The binder covered a surface built from a short, polar helix, an exposed stretch of β-strand, and neighboring loops that mixed hydrophobic side chains with charged ones. This surface belonged to the UPF0179 protein DRJ33_06715 from a Candidatus Verstraetearchaeota archaeon. All structures and effects on binding described here came from computational prediction, and none was measured in a laboratory.

Target sequence: MTPMAKKVLTLIGVRQARVGYKFVFERLLPECKLCDLYQVCMESLEPGRVYVVIGVRDIFHSCPIHEKGVRVVEVQEAEVEATVKPQFAVEGGIITFNPIKCENANCPYASLCMPIGLRPGDKCKIVKVGERIKGSPCGLSLVRVLLQKV

Starting sequence of the 89-residue minibinder: QIEIPLYYSEGGIGDIIDFVKDLIFARLIKSDKRFIRAVLRNYELNKEDKKLSEEEVKELKRLLREFFKKKKLKVNFEVSKDSLTLEIQ

Computed backbone of the complex, before any changes:
């Protein structure tokens, strides 16, 4: 049984609080440790993962690092675009994520082969199978996919 | 000096303006450089495969000039189709 993406409440800057906004979560600022909202802002999410806003609530708070304050949002881990070998490119399939190291720094597909927000060993559902990549500098036959960590 | 690749996002040039506002504020409060890099990374994460039109570049220039003038900030900037360069005094 594949678990669905977990919905979490958190706070983000008001300027970014819109459905569809994506961000990489990081726990960066020591001044936030003194904030009453620290648990909601900083301890509800896993560092290094990409989140997407799926809902916005009318609850606002001031914040020392966000000029217009923060707003409560509902987030979940974002779907991540990546590449896989064609044998794994089956919509609905569950794979174990393995990044494809790109040795060519100028490869236009590097961000798909080593995407932000996934780690080796993550179990991912293939949500969508996209186009086949031909003519990559590495010579590999690859397929664009949309992954959701499970 | 900060050089920012320009590209379209879901909020249009409004997202670029909001990004610049956040960046300027982070600089004014002397935020950790890692936070500033995170702001830049999140801006790129929301990019779309679409470039700004010449009309959008013109409007972006106008809005940035208005913002810096209103805030009385000495920020020199250059806007092209591919990049925005900011020099914060």
């Amino acid at each position: 049984m594949t678990p669905m993406a977990k919905k979490v409440l958190t706070l983000i800057g008001v300027r970014q609080a819109r459905v569809g906004y994506k961000f990489v979560f990081e726990r960066l600022l020591p001044e936030c440790k003194l904030c009453d909202l620290y648990q909601v802002c900083m301890e509800s999410l896993e560092p290094g993962r990409v989140y997407v806003v799926i809902g916005v609530r009318d609850i606002f708070h001031s914040c020392p690092i966000h000029e217009k304050g923060v707003r409560v949002v509902e987030v979940q881990e974002a779907e991540v675009e990546a590449t896989v070998k064609p044998q794994f490119a089956v919509e609905g399939g569950i794979i174990t994520f393995n990044p494809i190291k790109c040795e060519n720094a100028n490869c236009p597909y590097a961000s798909l082969c080593m995407p932000i927000g996934l780690r080796p060993g993550d179990k991912c559902k293939i949500v969508k199978v996209g186009e086949r990549i031909k003519g990559s500098p590495c010579g590999l036959s690859l397929v664009r996919v949309l992954l959701q960590k499970v | 000096q900060i050089e920012i690749p320009l590209y379209y996002s879901e909020g249009g040039i409004g997202d670029i303006i909001d990004f610049v506002k956040d960046l300027i504020f982070a600089r004014l409060i002397k935020s950790d450089k890692r936070f500033i890099r995170a702001v830049l990374r999140n801006y790129e994460l929301n990019k779309e495969d679409k470039k700004l039109s010449e009309e959008e570049v013109k409007e972006l220039k106008r809005l940035l000039r208005e913002f810096f003038k209103k805030k009385k900030l000495k920020v020199n900037f250059e806007v092209s189709k591919d990049s925005l360069t900011l020099e914060i005094q």

The binder's first helix presented Asp18, Lys21 and Asp22 to the target's Arg15, and Phe25 and Ile29 to the target loop around Ile65. Its second helix began with Arg34 and Phe35 beside the target's Leu28 and Leu29, then laid Arg41, Asn42, Leu45 and Asn46 along the target strand from Tyr21 to Val24. In each round, a script made one or two substitutions in the running best, initially the starting design, and the variant was compared with that parent.

Round 1 put methionine in place of the binder's Lys21, and predicted binding was essentially unchanged. Methionine lay against the target's Arg15 as lysine had, and the binder's Asp22 also settled against that arginine. Both side chains are long, flexible and unbranched, so the position seemed to depend more on shape than on lysine's charge. The starting design remained the running best.

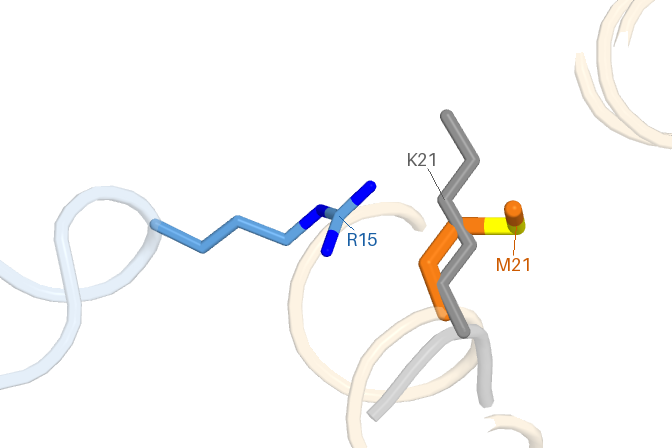
Methionine in place of Lys21 near the target's Arg15, with the old side chain gray, the new one orange and target residues blue. The close-ups each come from a single predicted structure, whose polar contacts are dashed; the description keeps to bonds found in a majority of the models.

Round 2 combined threonine in place of Asp18 with threonine in place of Asn46. The predicted effect was strongly negative, and the binder could no longer be placed with confidence. Asp18 had rested against the target's Arg15, while Asn46 had touched the target's Tyr21 and Lys22 and hydrogen-bonded to the Lys22 backbone. Threonine branches close to the main chain, which suits helices poorly and may have put that bond out of reach, but either substitution could have been responsible.

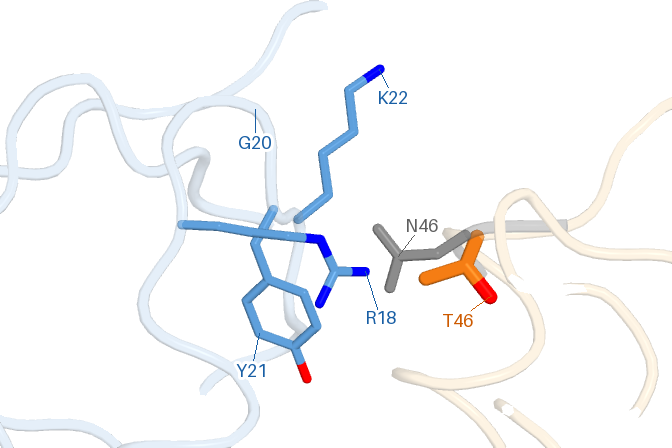
Threonine in place of Asn46, with the target's Arg18, Gly20, Tyr21 and Lys22.

Valine in place of Phe25, in round 3, was predicted to impair binding. The phenyl ring had spanned the target's Ile65, His66 and Glu67, whereas valine made no lasting contact. The binder's Ile29 also left the target's Ile65, and its Asp22 lost the salt bridge to the target's Arg15, although its Arg41 gained contact with the target's Ile116. Valine was probably too short to support the helix against this loop.

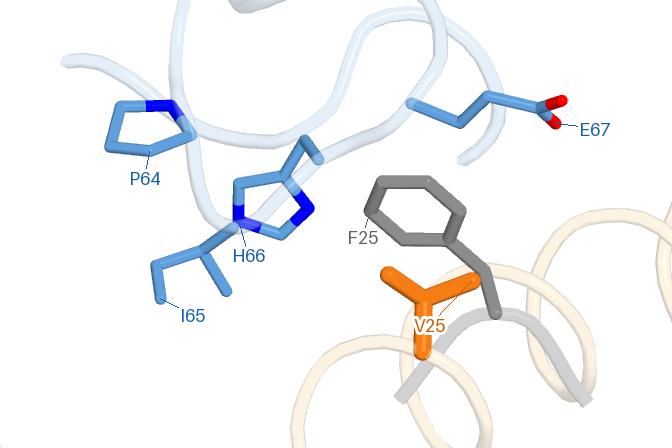
Valine in place of Phe25, with target residues Pro64 to Glu67.

With tyrosine in place of Arg41, the round 4 variant was predicted to bind far more weakly, and its position on the target became uncertain. Arginine had done two jobs, lying against the target's Val24 and forming a salt bridge with the target's Glu26. Tyrosine offers nonpolar surface, but its rigid, uncharged ring presumably could not reproduce that combination.

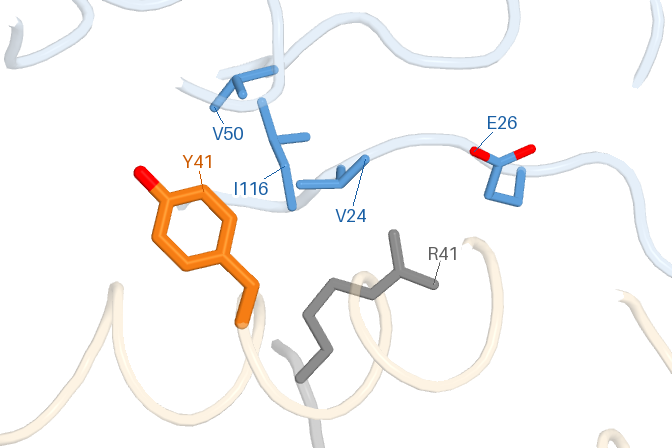
Tyrosine in place of Arg41, with the target's Val24, Glu26, Val50 and Ile116.

Round 5 introduced leucine in place of Asp32 and isoleucine in place of Leu45, a pair predicted to impair binding severely. No reliable binding arrangement emerged. Asp32, in a binder loop, had made no persistent target contact, while Leu45 had covered the target's Lys22 and Phe23. Moving the side-chain branch may have spoiled that fit, or losing the aspartate may have disturbed the loop leading into the second helix.

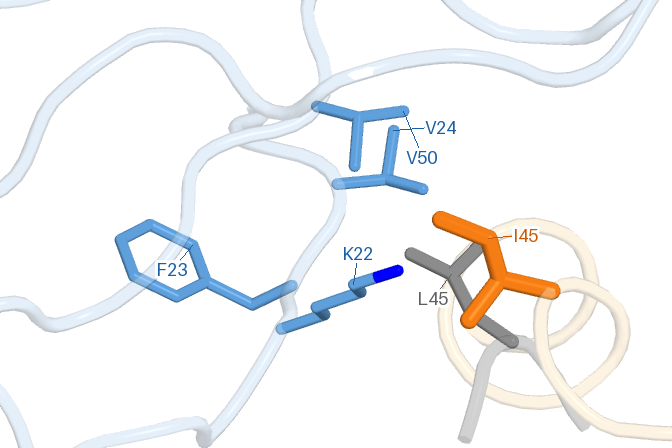
Isoleucine in place of Leu45, with the target's Lys22, Phe23, Val24 and Val50.

In round 6, glutamine in place of Lys21 accompanied tyrosine in place of Arg41, and the predicted effect was strongly negative. The complex was again poorly defined. Because the tyrosine alone had produced the same result, the round said little about whether glutamine could take over lysine's contact with the target's Arg15.

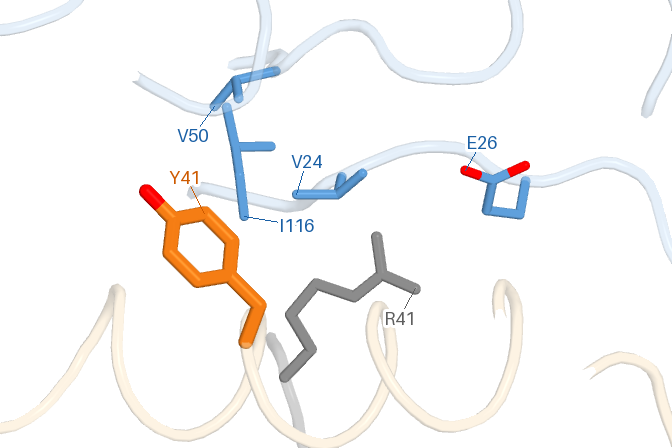
Tyrosine in place of Arg41, shown for round 6 with the target's Val24, Glu26, Val50 and Ile116.

Serine in place of Asp15, in round 7, had a roughly neutral predicted effect. This first-helix aspartate had formed a salt bridge with the target's Arg18, which serine did not replace. The binder's Glu10 paired with the same arginine and perhaps made the aspartate dispensable. The starting design was kept.

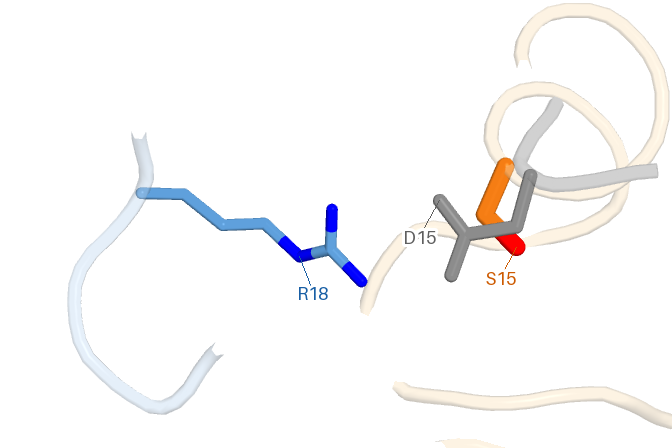
Serine in place of Asp15, with the target's Arg18.

Round 8 placed tyrosine in place of Phe67, in the binder's third helix, and this was predicted to improve binding. Phenylalanine had made no consistent contact with the target, whereas tyrosine just reached the target's Glu67. The substitution preserved the ring and added a hydroxyl, a plausible partner for a carboxylate, although so light a contact explained the gain only in part. This variant became the running best.

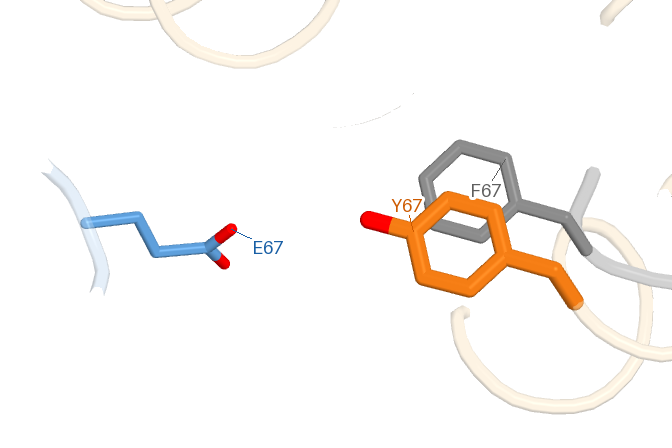
Tyrosine in place of the binder's Phe67, with the target's Glu67.

The round 9 variant, with arginine in place of Lys21, was predicted to bind more weakly. The new side chain still lay against the target's Arg15, but brought its positive charge close to that residue's own. The bulkier charged group may have been harder to accommodate there than lysine's small amino group. Added contact between the binder's Phe25 and the target's His66 did not compensate.

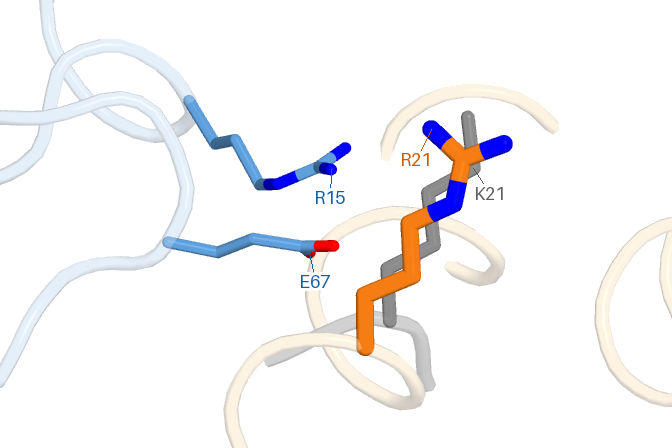
Arginine in place of Lys21, with the target's Arg15 and Glu67.

For leucine in place of Asn42, in round 10, the predicted effect was strongly negative, with no dependable placement of the binder. Asparagine had lain against the target's Phe23 and hydrogen-bonded to the backbone of the target's Val24. Leucine is similar in size but cannot form that bond. The result suggested that the strand needed a polar partner here, despite its hydrophobic side chains.

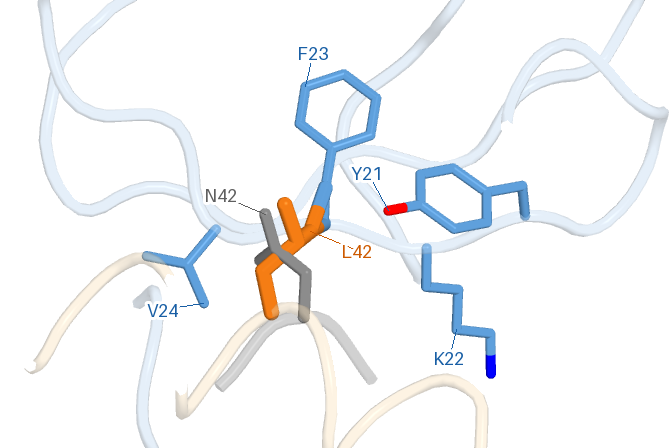
Leucine in place of Asn42, with target residues Tyr21 to Val24.

Round 11 paired threonine in place of Ser9, in a binder loop, with tyrosine in place of Ile17, in the first helix. The predicted effect was positive. Neither position made a sustained target contact before or after, but the binder's Tyr67 now hydrogen-bonded to the target's Glu67. A subtle adjustment within the binder may have positioned that hydroxyl better, though neither substitution could be credited individually. Both were carried forward with Tyr67 in the new running best.

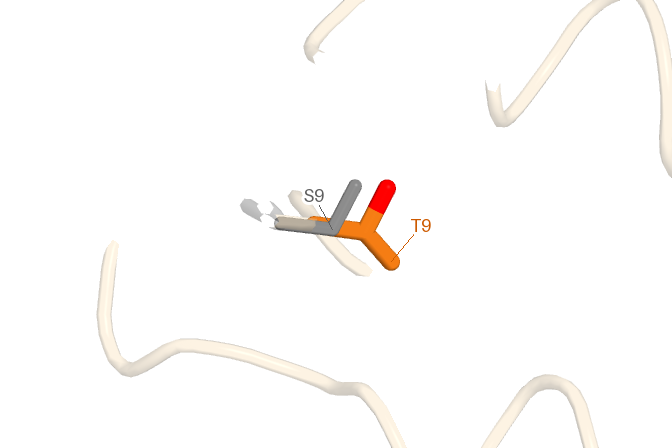
Threonine in place of Ser9, with no target residue near enough to be drawn.

Valine in place of Asp32 and tryptophan in place of Asn46, tested together in round 12, were predicted to impair binding greatly. The binder's location became uncertain. Asp32 had only grazed the target's Leu29, whereas Asn46 had bonded to the backbone of the target's Lys22. A bulky indole was unlikely to mimic that small amide, but the loop substitution may also have contributed.

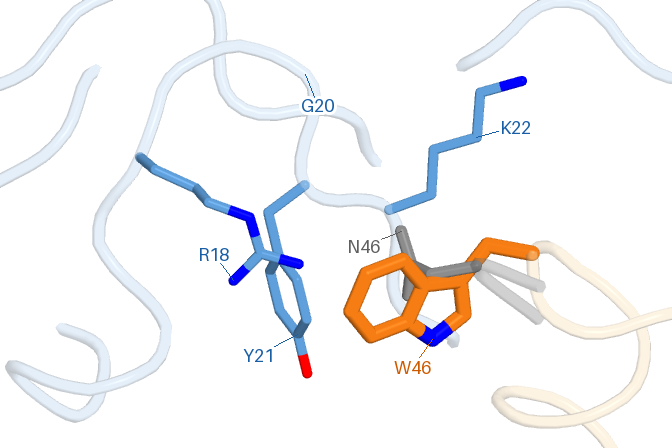
Tryptophan in place of Asn46, with the target's Arg18, Gly20, Tyr21 and Lys22.

Round 13 brought asparagine in place of Lys21 and valine in place of Ile29, and the variant was predicted to bind much more weakly. Asn21 left the target's Arg15 and hydrogen-bonded to the backbone of the target's Ile65, while Val29 moved from Ile65 to the target's Glu31. The binder's Tyr17 and Asp18 gained interactions, but its Asp22 lost hold of the target's Arg15 and Gln16. The shorter side chains apparently let the first helix settle into a less favorable position.

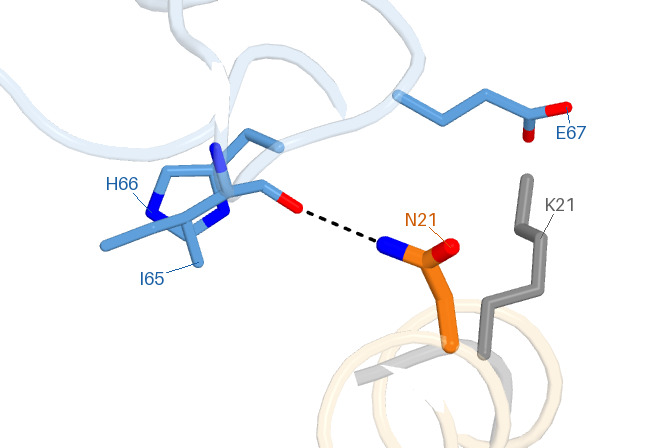
Asparagine in place of Lys21, with the old binder laid onto the new pose beside the target's Ile65, His66 and Glu67.

In round 14, leucine in place of Lys21 had a large negative predicted effect. Leucine lost contact with the target's Arg15 and merely brushed the target's Glu67. The binder's Asp22 again parted from the target's Arg15 and Gln16, and a new salt bridge from the binder's Lys30 to the target's Glu31 did not offset this. Since methionine had been tolerated in the starting design, leucine's shorter, branched shape was a likelier cause than its lack of charge.

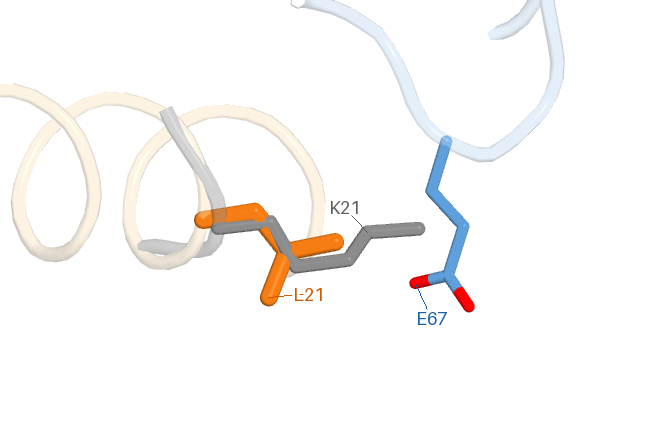
Leucine in place of Lys21, with the old binder laid onto the new pose beside the target's Glu67.

Round 15 joined glycine in place of Ile29 to tryptophan in place of Phe35, and the pair was predicted to impair binding markedly. Both original residues had touched the target's Ile65. Glycine made no stable contact, and tryptophan retained only the target's Leu29. The hydrogen bonds from the binder's Asp22 and Tyr67 also disappeared. Enlarging one side chain evidently did not make up for removing the other, and glycine may also have loosened the first helix.

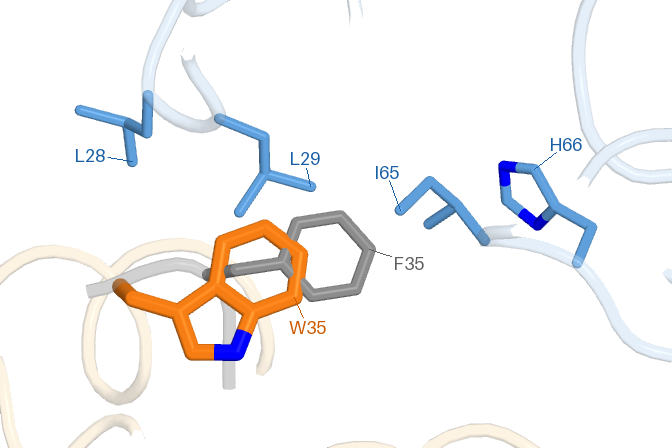
Tryptophan in place of Phe35, with the target's Leu28, Leu29, Ile65 and His66.

With leucine in place of Phe25 and lysine in place of Arg41, the round 16 variant was predicted to bind more weakly. Leucine only skimmed the target's Leu29 and Ile65. Lysine touched the target's Val24 and Ile116 but lacked the salt bridge to its Glu26. The binder shifted, and its Lys21 and Asp22 left the target's Arg15 as other residues made new contacts. Preserving hydrophobicity and charge seemed insufficient when both side chains lost reach.

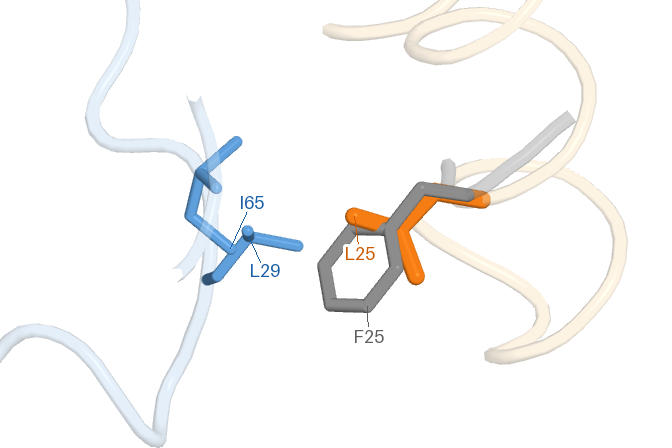
Leucine in place of Phe25, with the old binder laid onto the new pose beside the target's Leu29 and Ile65.

The predicted effect of tyrosine in place of Arg34, in round 17, was negative. Arginine had lain against the target's Leu28, which tyrosine scarcely reached. Arginine's flexible hydrocarbon stem can cover a hydrophobic neighbor while its charged tip stays in water, and the stiffer ring probably could not follow the same path.

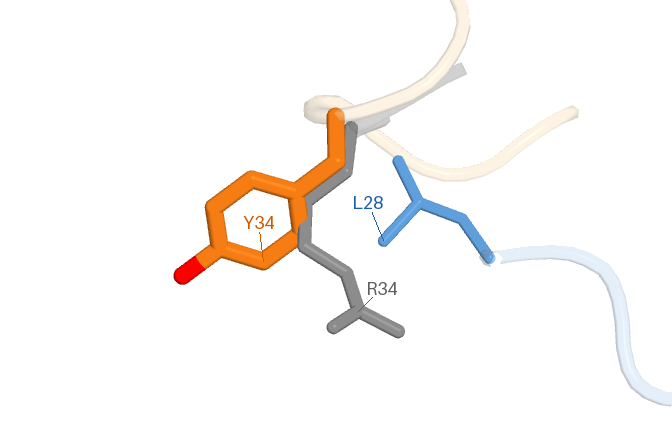
Tyrosine in place of Arg34, with the target's Leu28.

Round 18 used glutamine in place of Phe25 with lysine in place of Arg41, giving a variant predicted to bind far more weakly. Glutamine made no enduring contact, and lysine touched only the target's Ile116. The binder's Asp18 gained a salt bridge to the target's Arg15, but its Lys21 and Asp22 lost contacts with the target's short helix. This variant differed from that of round 16 only at binder position 25, suggesting that a polar side chain suited the site even less than leucine.

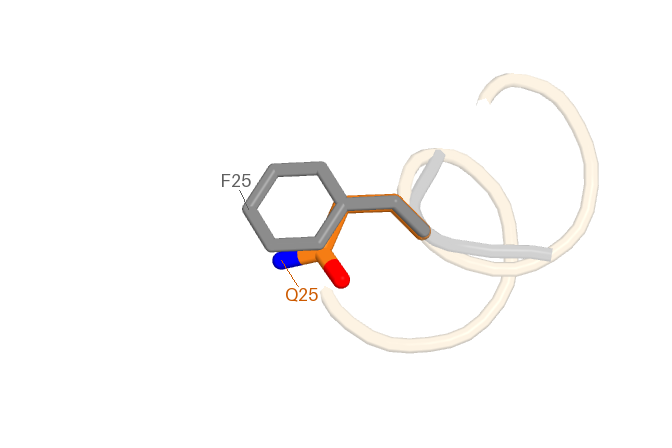
Glutamine in place of Phe25, with the old binder laid onto the new pose and no target residue close enough to be drawn.

In round 19, alanine in place of Asn46 was combined with tyrosine in place of Lys71. The predicted effect was strongly negative, and the binding arrangement could not be established. Alanine could not supply asparagine's hydrogen bond to the backbone of the target's Lys22, and tyrosine could not maintain the salt bridge that Lys71, in the third helix, had made with the target's Glu67. Either loss might have accounted for the result.

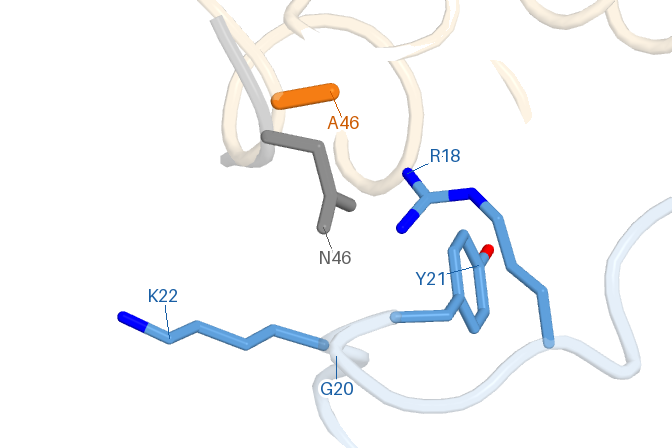
Alanine in place of Asn46, with the variant laid onto the earlier design's pose beside the target's Arg18, Gly20, Tyr21 and Lys22.

The best design overall was that of round 11, carrying threonine in place of Ser9, tyrosine in place of Ile17 and tyrosine in place of Phe67. It was predicted to bind far more tightly than the starting design, and its interface was modelled with confidence.

Final sequence: QIEIPLYYTEGGIGDIYDFVKDLIFARLIKSDKRFIRAVLRNYELNKEDKKLSEEEVKELKRLLREYFKKKKLKVNFEVSKDSLTLEIQ

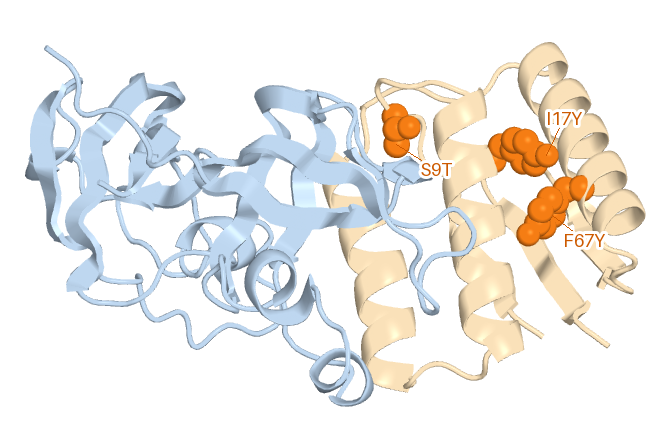
The whole final complex, with the target pale blue, the binder pale orange and the side chains that differ from the start as orange spheres.

Along the target's exposed strand, the predictions favored a small amide at binder position 42 to meet the backbone, and arginine at binder position 41 to span the target's Val24 and Glu26. They also supported keeping the binder's Leu45 and Asn46, although these were only ever changed alongside other residues. Over the target's hydrophobic loops, they favored a broad aromatic ring at binder position 25 and a flexible arginine at 34, with Ile29 and Phe35 supported only by paired substitutions.

Beside the target's Arg15, the predictions favored a slender lysine or methionine at binder position 21, which appeared to keep the binder's Asp22 engaged. Near the target's Glu67, they favored tyrosine at binder position 67, with the binder's Lys71 as a charged partner and Thr9 and Tyr17 retained together. They argued against shrinking the binder's Phe25, putting a branched or bulkier side chain at position 21, exchanging either interface arginine for tyrosine, or covering the target's strand backbone with a side chain unable to hydrogen-bond to it.